# A helical minibinder for UPF0225 protein DRQ32_06130

Target, the bacterial UPF0225 protein DRQ32_06130 (possibly one domain of it): MSPAERCPCGTDMSYDECCGPLHRGEQRAEGAEELMLARYSAFVKGEVDFIIETSHPDRRQDLKREELEAWSKESTWHGLEMLEALDGDPGDSQGIIEFIARYTNSDGEDIEHHEKALFQFVKGHWYFVDGAPARQEPFVRDDDKVGRNDPCPCGSGKKYKKCCGKAAGAEAS

Starting binder, 75 residues: DEEMERRQEEFLENEENYEMFWDRFERSYRKQRRRQGGEPDYEEYEEFRERFLRYFYIVMARRIRRRMLRRLRRR

The site combined acidic side chains, hydrophobic patches and exposed loop backbone. Binder helix 3 lay across the target's M13 and C18, its acidic E30, E33 and E34, and its strand residue M82. Binder helix 2 met the target loop from D89 to D92. All structures and shifts in binding described here were computed, not measured.

1. R51N came out behind the starting design, the first template, in the prediction. On binder helix 3, R51 had formed a salt bridge with target E30, and the mutant could not be placed confidently on the target. Asparagine is shorter and neutral, so it probably could not replace that pairing.

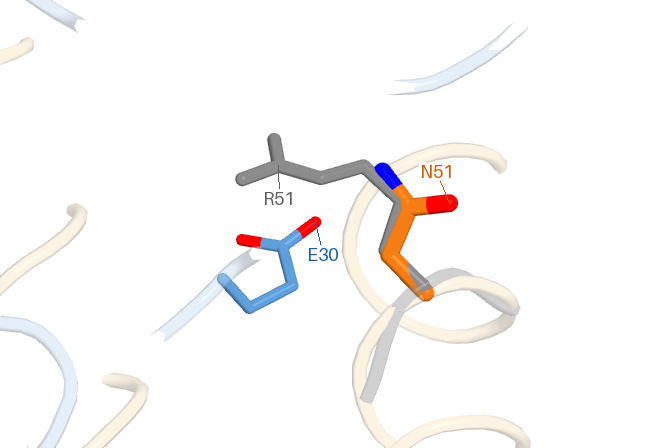
R51N near target E30, overlaid on the template's pose, with the old side chain gray, the new one orange and target residues blue. Each close-up shows one of several predicted models, with close polar atoms joined by dashes; only those that persist from model to model count as bonds in the text.

2. I58T+R66Q also fell behind in the prediction. Binder I58 had rested against target M13 and C18, while binder R66 had paired with target E33 and hydrogen-bonded to the backbone of target M82. No reliable pose emerged. A small polar threonine may have covered the sulfur-containing patch poorly, but neither change was tested alone.

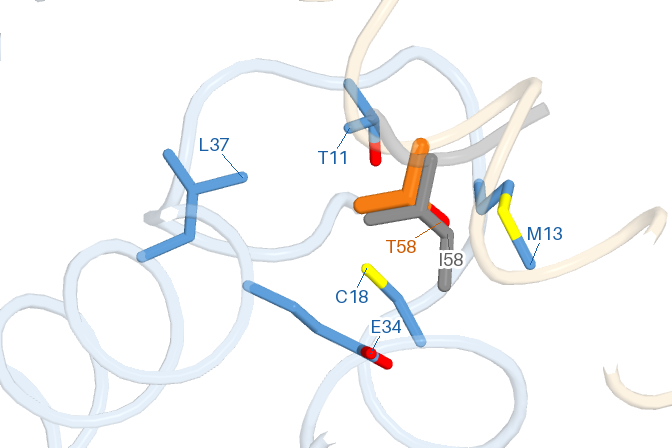
I58T among target T11, M13, C18, E34 and L37.

3. With R51Y+Y55F, the prediction put the mutant behind the template. Tyrosine removed the charge that binder R51 had offered target E30, and phenylalanine lacked the hydroxyl of binder Y55, which had hydrogen-bonded to target D89. Either loss could have contributed, and the binder's placement was uncertain.

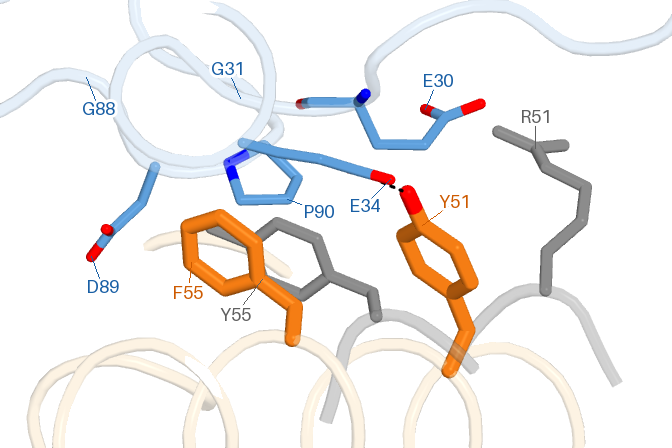
R51Y+Y55F beside target E30, E34, D89 and P90.

4. R54K+R65I came out about level in the prediction and was not kept. Like the arginine, binder K54 hydrogen-bonded to target Q27 and the backbone of target C18. It lost the salt bridge to target E34 but added a bond to the backbone of target E17, suggesting that another long, positive donor could serve here. Binder position 65 had no steady contact before or after.

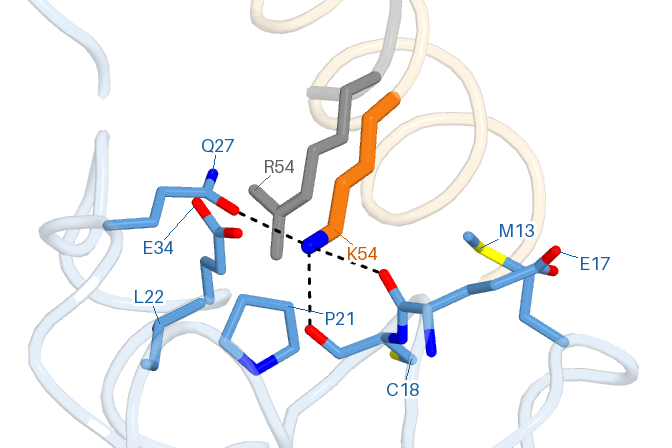
R54K with target E17, C18, Q27 and E34.

5. Y29I came out far ahead in the prediction and became the template. Neither side chain at this helix 2 position touched the target steadily, but the pose shifted. Binder M4 now met target M13, binder K31 lay against target G91, and binder S28 hydrogen-bonded to the backbone of target P90. Some contacts lapsed, including the salt bridge from binder R63 to target D89. The benefit was presumably indirect, perhaps through altered packing among the binder's helices.

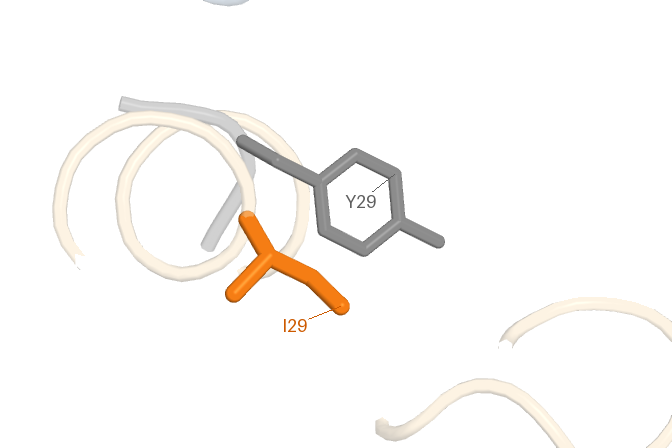
Y29I, with the old binder overlaid on the new pose and no target residue near enough to draw.

6. Y55M+R66Q moved ahead of that template in the prediction, and both changes were carried forward. Binder M55 gave up the tyrosine's hydrogen bond to target D89 but still nestled against target E30, E34 and P90. Binder Q66 hydrogen-bonded to the backbone of target M82, whereas R66 in this template had only leaned on target E81. Elsewhere, binder R7 gained a salt bridge with target D12. Flexible nonpolar packing and a bond to the strand could each have helped, though their effects were not separated.

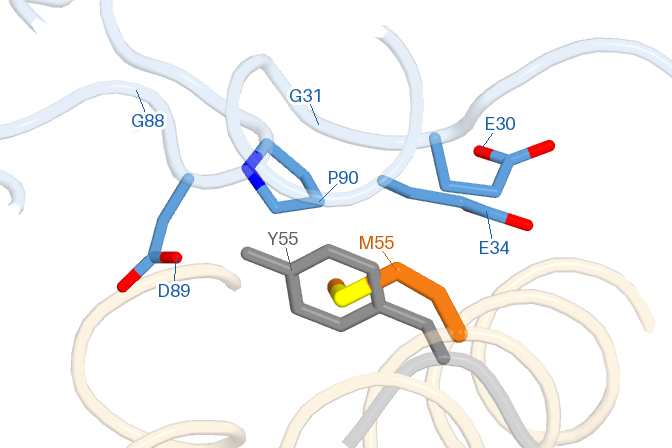
Y55M among target E30, E34, D89 and P90.

7. The prediction placed I58Q far behind. Binder I58 had covered target M13 and C18, and with glutamine there was no dependable model of the complex. Together with the threonine in mutant 2, this suggested that the patch preferred a hydrophobic partner to a polar one, which is costly to bury.

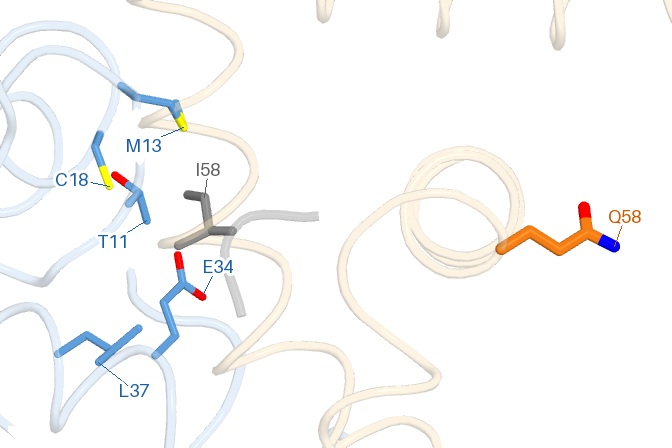
I58Q overlaid on the template's pose, near target M13, C18 and L37.

8. E3H landed far behind in the prediction. On binder helix 1, E3 had sat near the like-charged target E17, whereas histidine made no steady contact. Removing that repulsion might have been expected to help, so the local contacts did not explain the result. Farther away, binder R65 and Q66 lost their hydrogen bonds to the backbone of target G10 and M82, respectively.

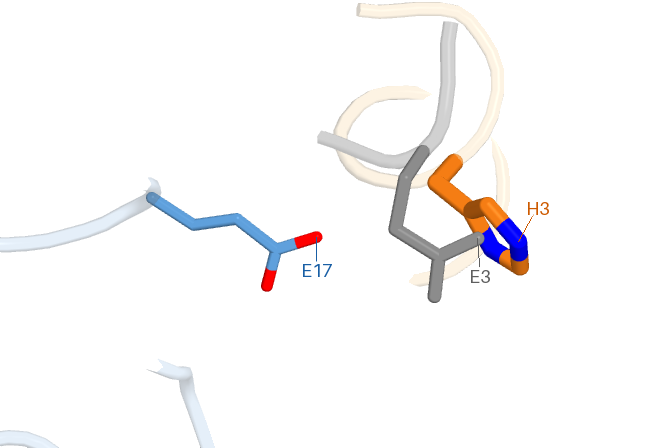
E3H beside target E17.

9. Q32I+A61M came out ahead in the prediction and was adopted as the template. Binder Q32 had touched target P90, and I32 extended that contact to target G91. Binder position 61 had no lasting contact in either form. Binder R62 gained packing against target M82, and target D12 switched its salt bridge from binder R7 to R65. A nonpolar side chain plausibly suited the proline and glycine, although a contribution from binder M61 could not be excluded.

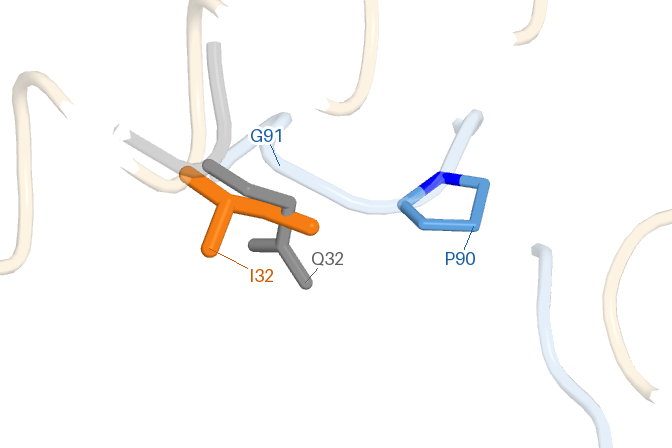
Q32I beside target P90 and G91.

10. For S28R+R63K, the predicted result was far behind the template. Binder S28 had fitted against target P90 and bonded to its backbone, and binder R63 had paired with target E33. The mutant found no convincing pose. Arginine may have been too bulky beside the loop, or lysine may have paired less well.

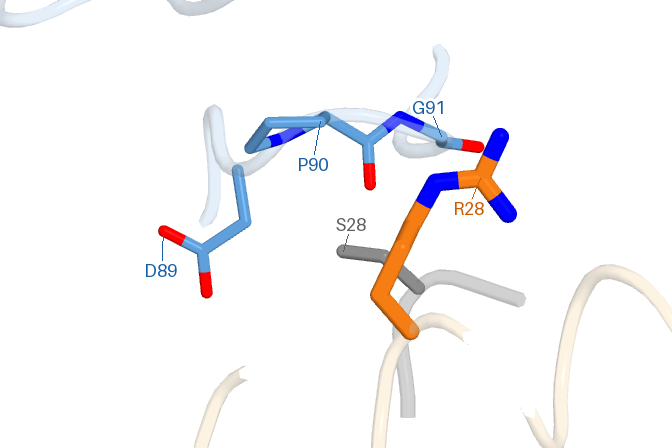
S28R at target D89, P90 and G91.

11. R24Y+R51M finished far behind in the prediction. The two binder arginines had formed salt bridges, R24 with target D89 and R51 with target E30, and without them the pose was unresolved. Losing positive charge against an acidic surface was a likely cause, though the pair did not show which change mattered more.

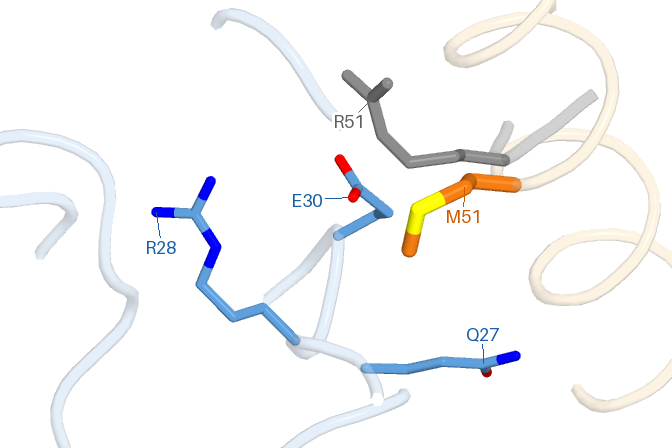
R51M near target Q27, R28 and E30.

12. R54L dropped far behind in the prediction. Binder R54 had hydrogen-bonded to target Q27 and the backbone of target E17 and C18, besides pairing with target E34. Leucine could supply none of these bonds, and no trustworthy pose was found. The contrast with lysine in mutant 4 pointed to a need for a positive hydrogen-bond donor.

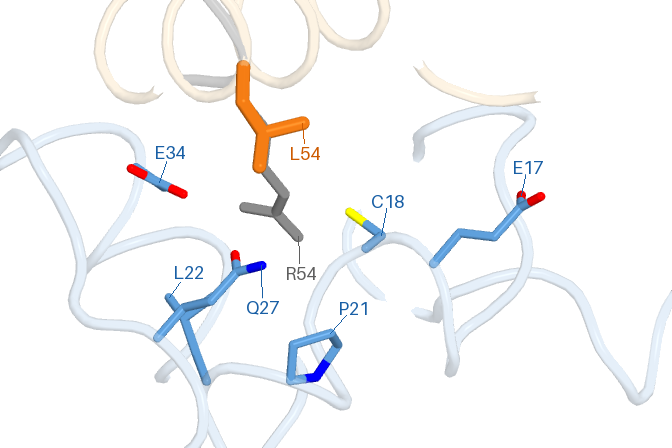
R54L overlaid on the template's pose, with target E17, C18, Q27 and E34.

13. V59T ran about even with the template in the prediction and was not adopted. Binder T59 lay against target E33 and E34, as valine had. The two side chains share a branched shape, which appeared to matter more here than polarity.

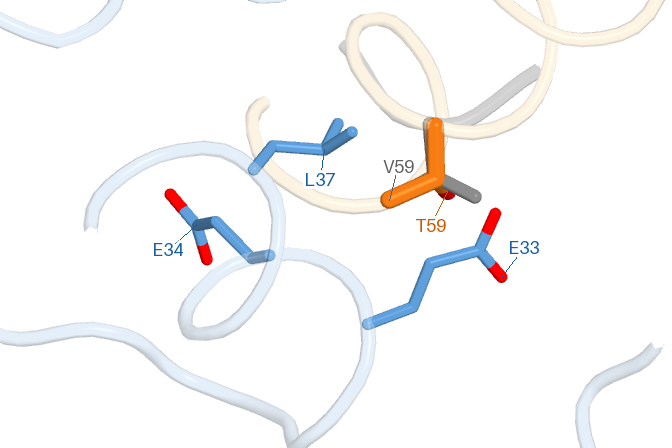
V59T beside target E33, E34 and L37.

14. R7H+R24H left the prediction roughly unchanged, and the template stayed. Binder R7 had formed a salt bridge with target E17, which H7 only grazed. Binder H24 lost the arginine's bridge to target D89, while binder M4 gained contact with target E17. Both bridges seemed dispensable, which cast more suspicion on R51M in mutant 11.

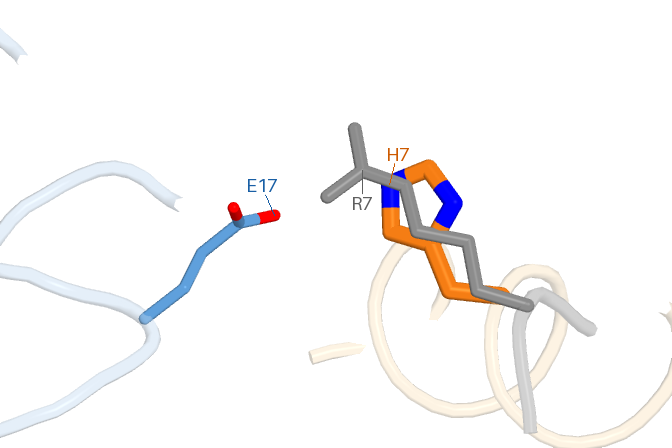
R7H beside target E17.

15. F48W+R54Q came out far behind in the prediction. Binder F48 had touched target P90, binder R54 had held its polar network around target Q27, and the mutant could not be positioned reliably. Glutamine can donate hydrogen bonds but lacks the reach and charge of arginine or lysine. The larger tryptophan may also have crowded the target loop.

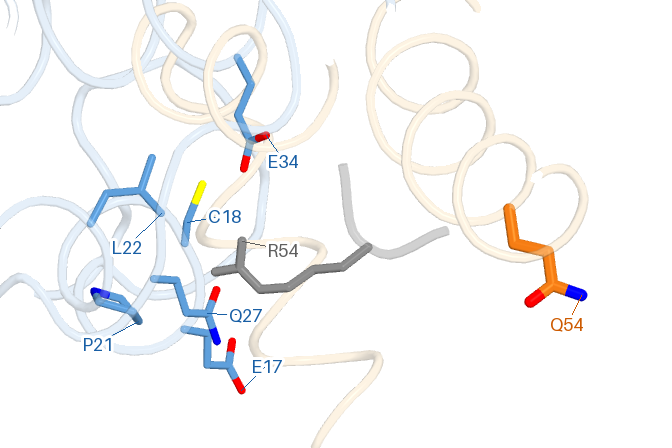
R54Q overlaid on the template's pose, with target E17, C18, Q27 and E34.

16. The prediction left E9L+R62K far behind. Binder E9 had made no steady contact, whereas binder R62 had bonded to the backbone of target C9 and L80 while lying against target G10, T11, L37 and M82. The mutant's pose was uncertain. Lysine probably could not span both backbone sites as arginine's broad guanidinium group had, although E9L may have contributed.

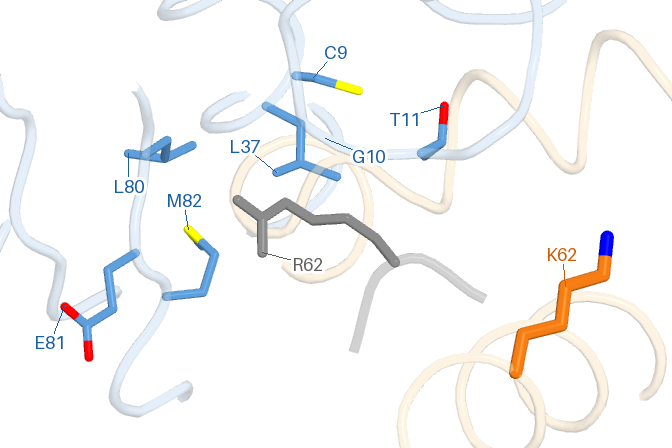
R62K overlaid on the template's pose, among target C9, T11, L37, L80 and M82.

17. R62A+Q66E trailed far behind in the prediction. Neither new side chain kept a steady contact, and the pose shifted. Alanine removed the link that binder R62 had made between target C9 and L80. Glutamate, lacking the amide donor of binder Q66, lost the bond to target M82 and may have been repelled by target E81. Either change could have been responsible.

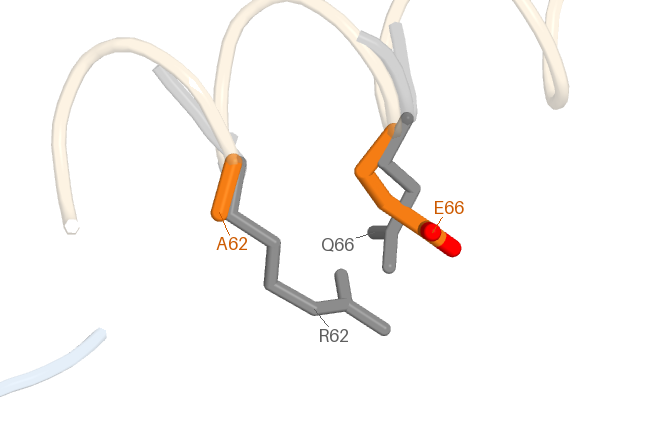
R62A+Q66E, with the old binder overlaid on the new pose and no target residue near enough to draw.

18. R51Y, this time alone, came out far behind in the prediction. Binder R51 had both lain against target E30 and formed a salt bridge with it, and tyrosine gave no credible pose. Every mutant with a neutral residue here had fallen behind, consistent with a need for the charge.

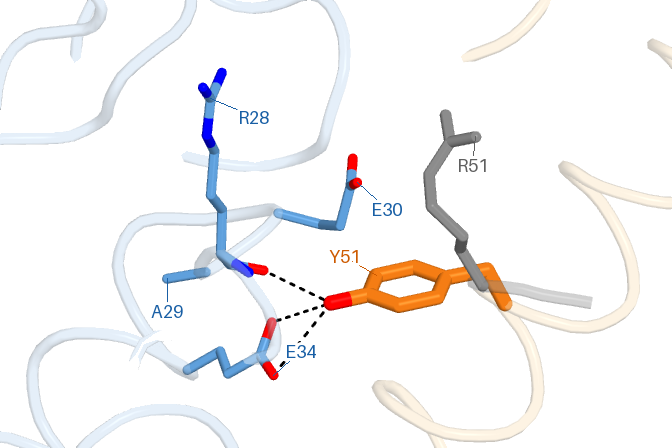
R51Y near target R28, A29, E30 and E34.

The best design was mutant 9, which carried Y29I+Q32I+Y55M+A61M+R66Q. It came out far ahead of the start in the prediction, with a confidently modelled interface.

Final binder: DEEMERRQEEFLENEENYEMFWDRFERSIRKIRRRQGGEPDYEEYEEFRERFLRMFYIVMMRRIRQRMLRRLRRR

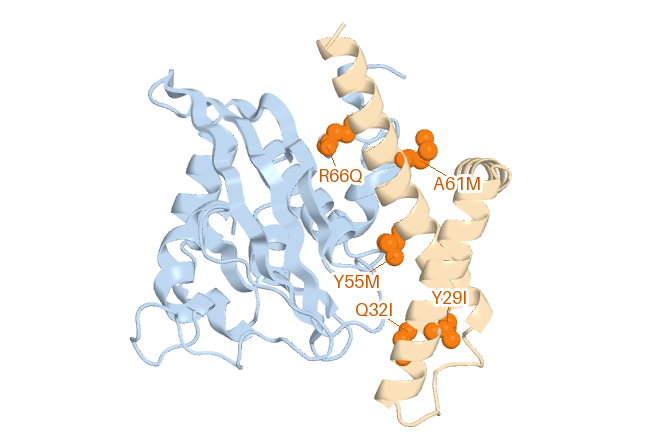
The final complex, with the target pale blue, the binder pale orange and side chains that differ from the start as orange spheres.

The predictions favored a binder that presented long, positive side chains along helix 3: arginine at 51 for target E30, arginine or lysine at 54 for target Q27 and nearby backbone, and probably arginine at 62 for the backbone of target C9 and L80. Among these, they favored hydrophobic I58 over target M13 and C18, and accepted valine or threonine at binder position 59. Binder M55 and I32 against target P90, and binder Q66 at the backbone of target M82, were favored as parts of paired changes. Isoleucine at binder position 29 gave the largest predicted gain without any steady contact of its own.

The predictions argued against neutral residues at binder positions 51 and 54, polar ones at 58 and, for unclear reasons, histidine at 3. Paired changes also warned, less firmly, against shortening binder R62 or adding bulk at positions 28 and 48 beside target P90.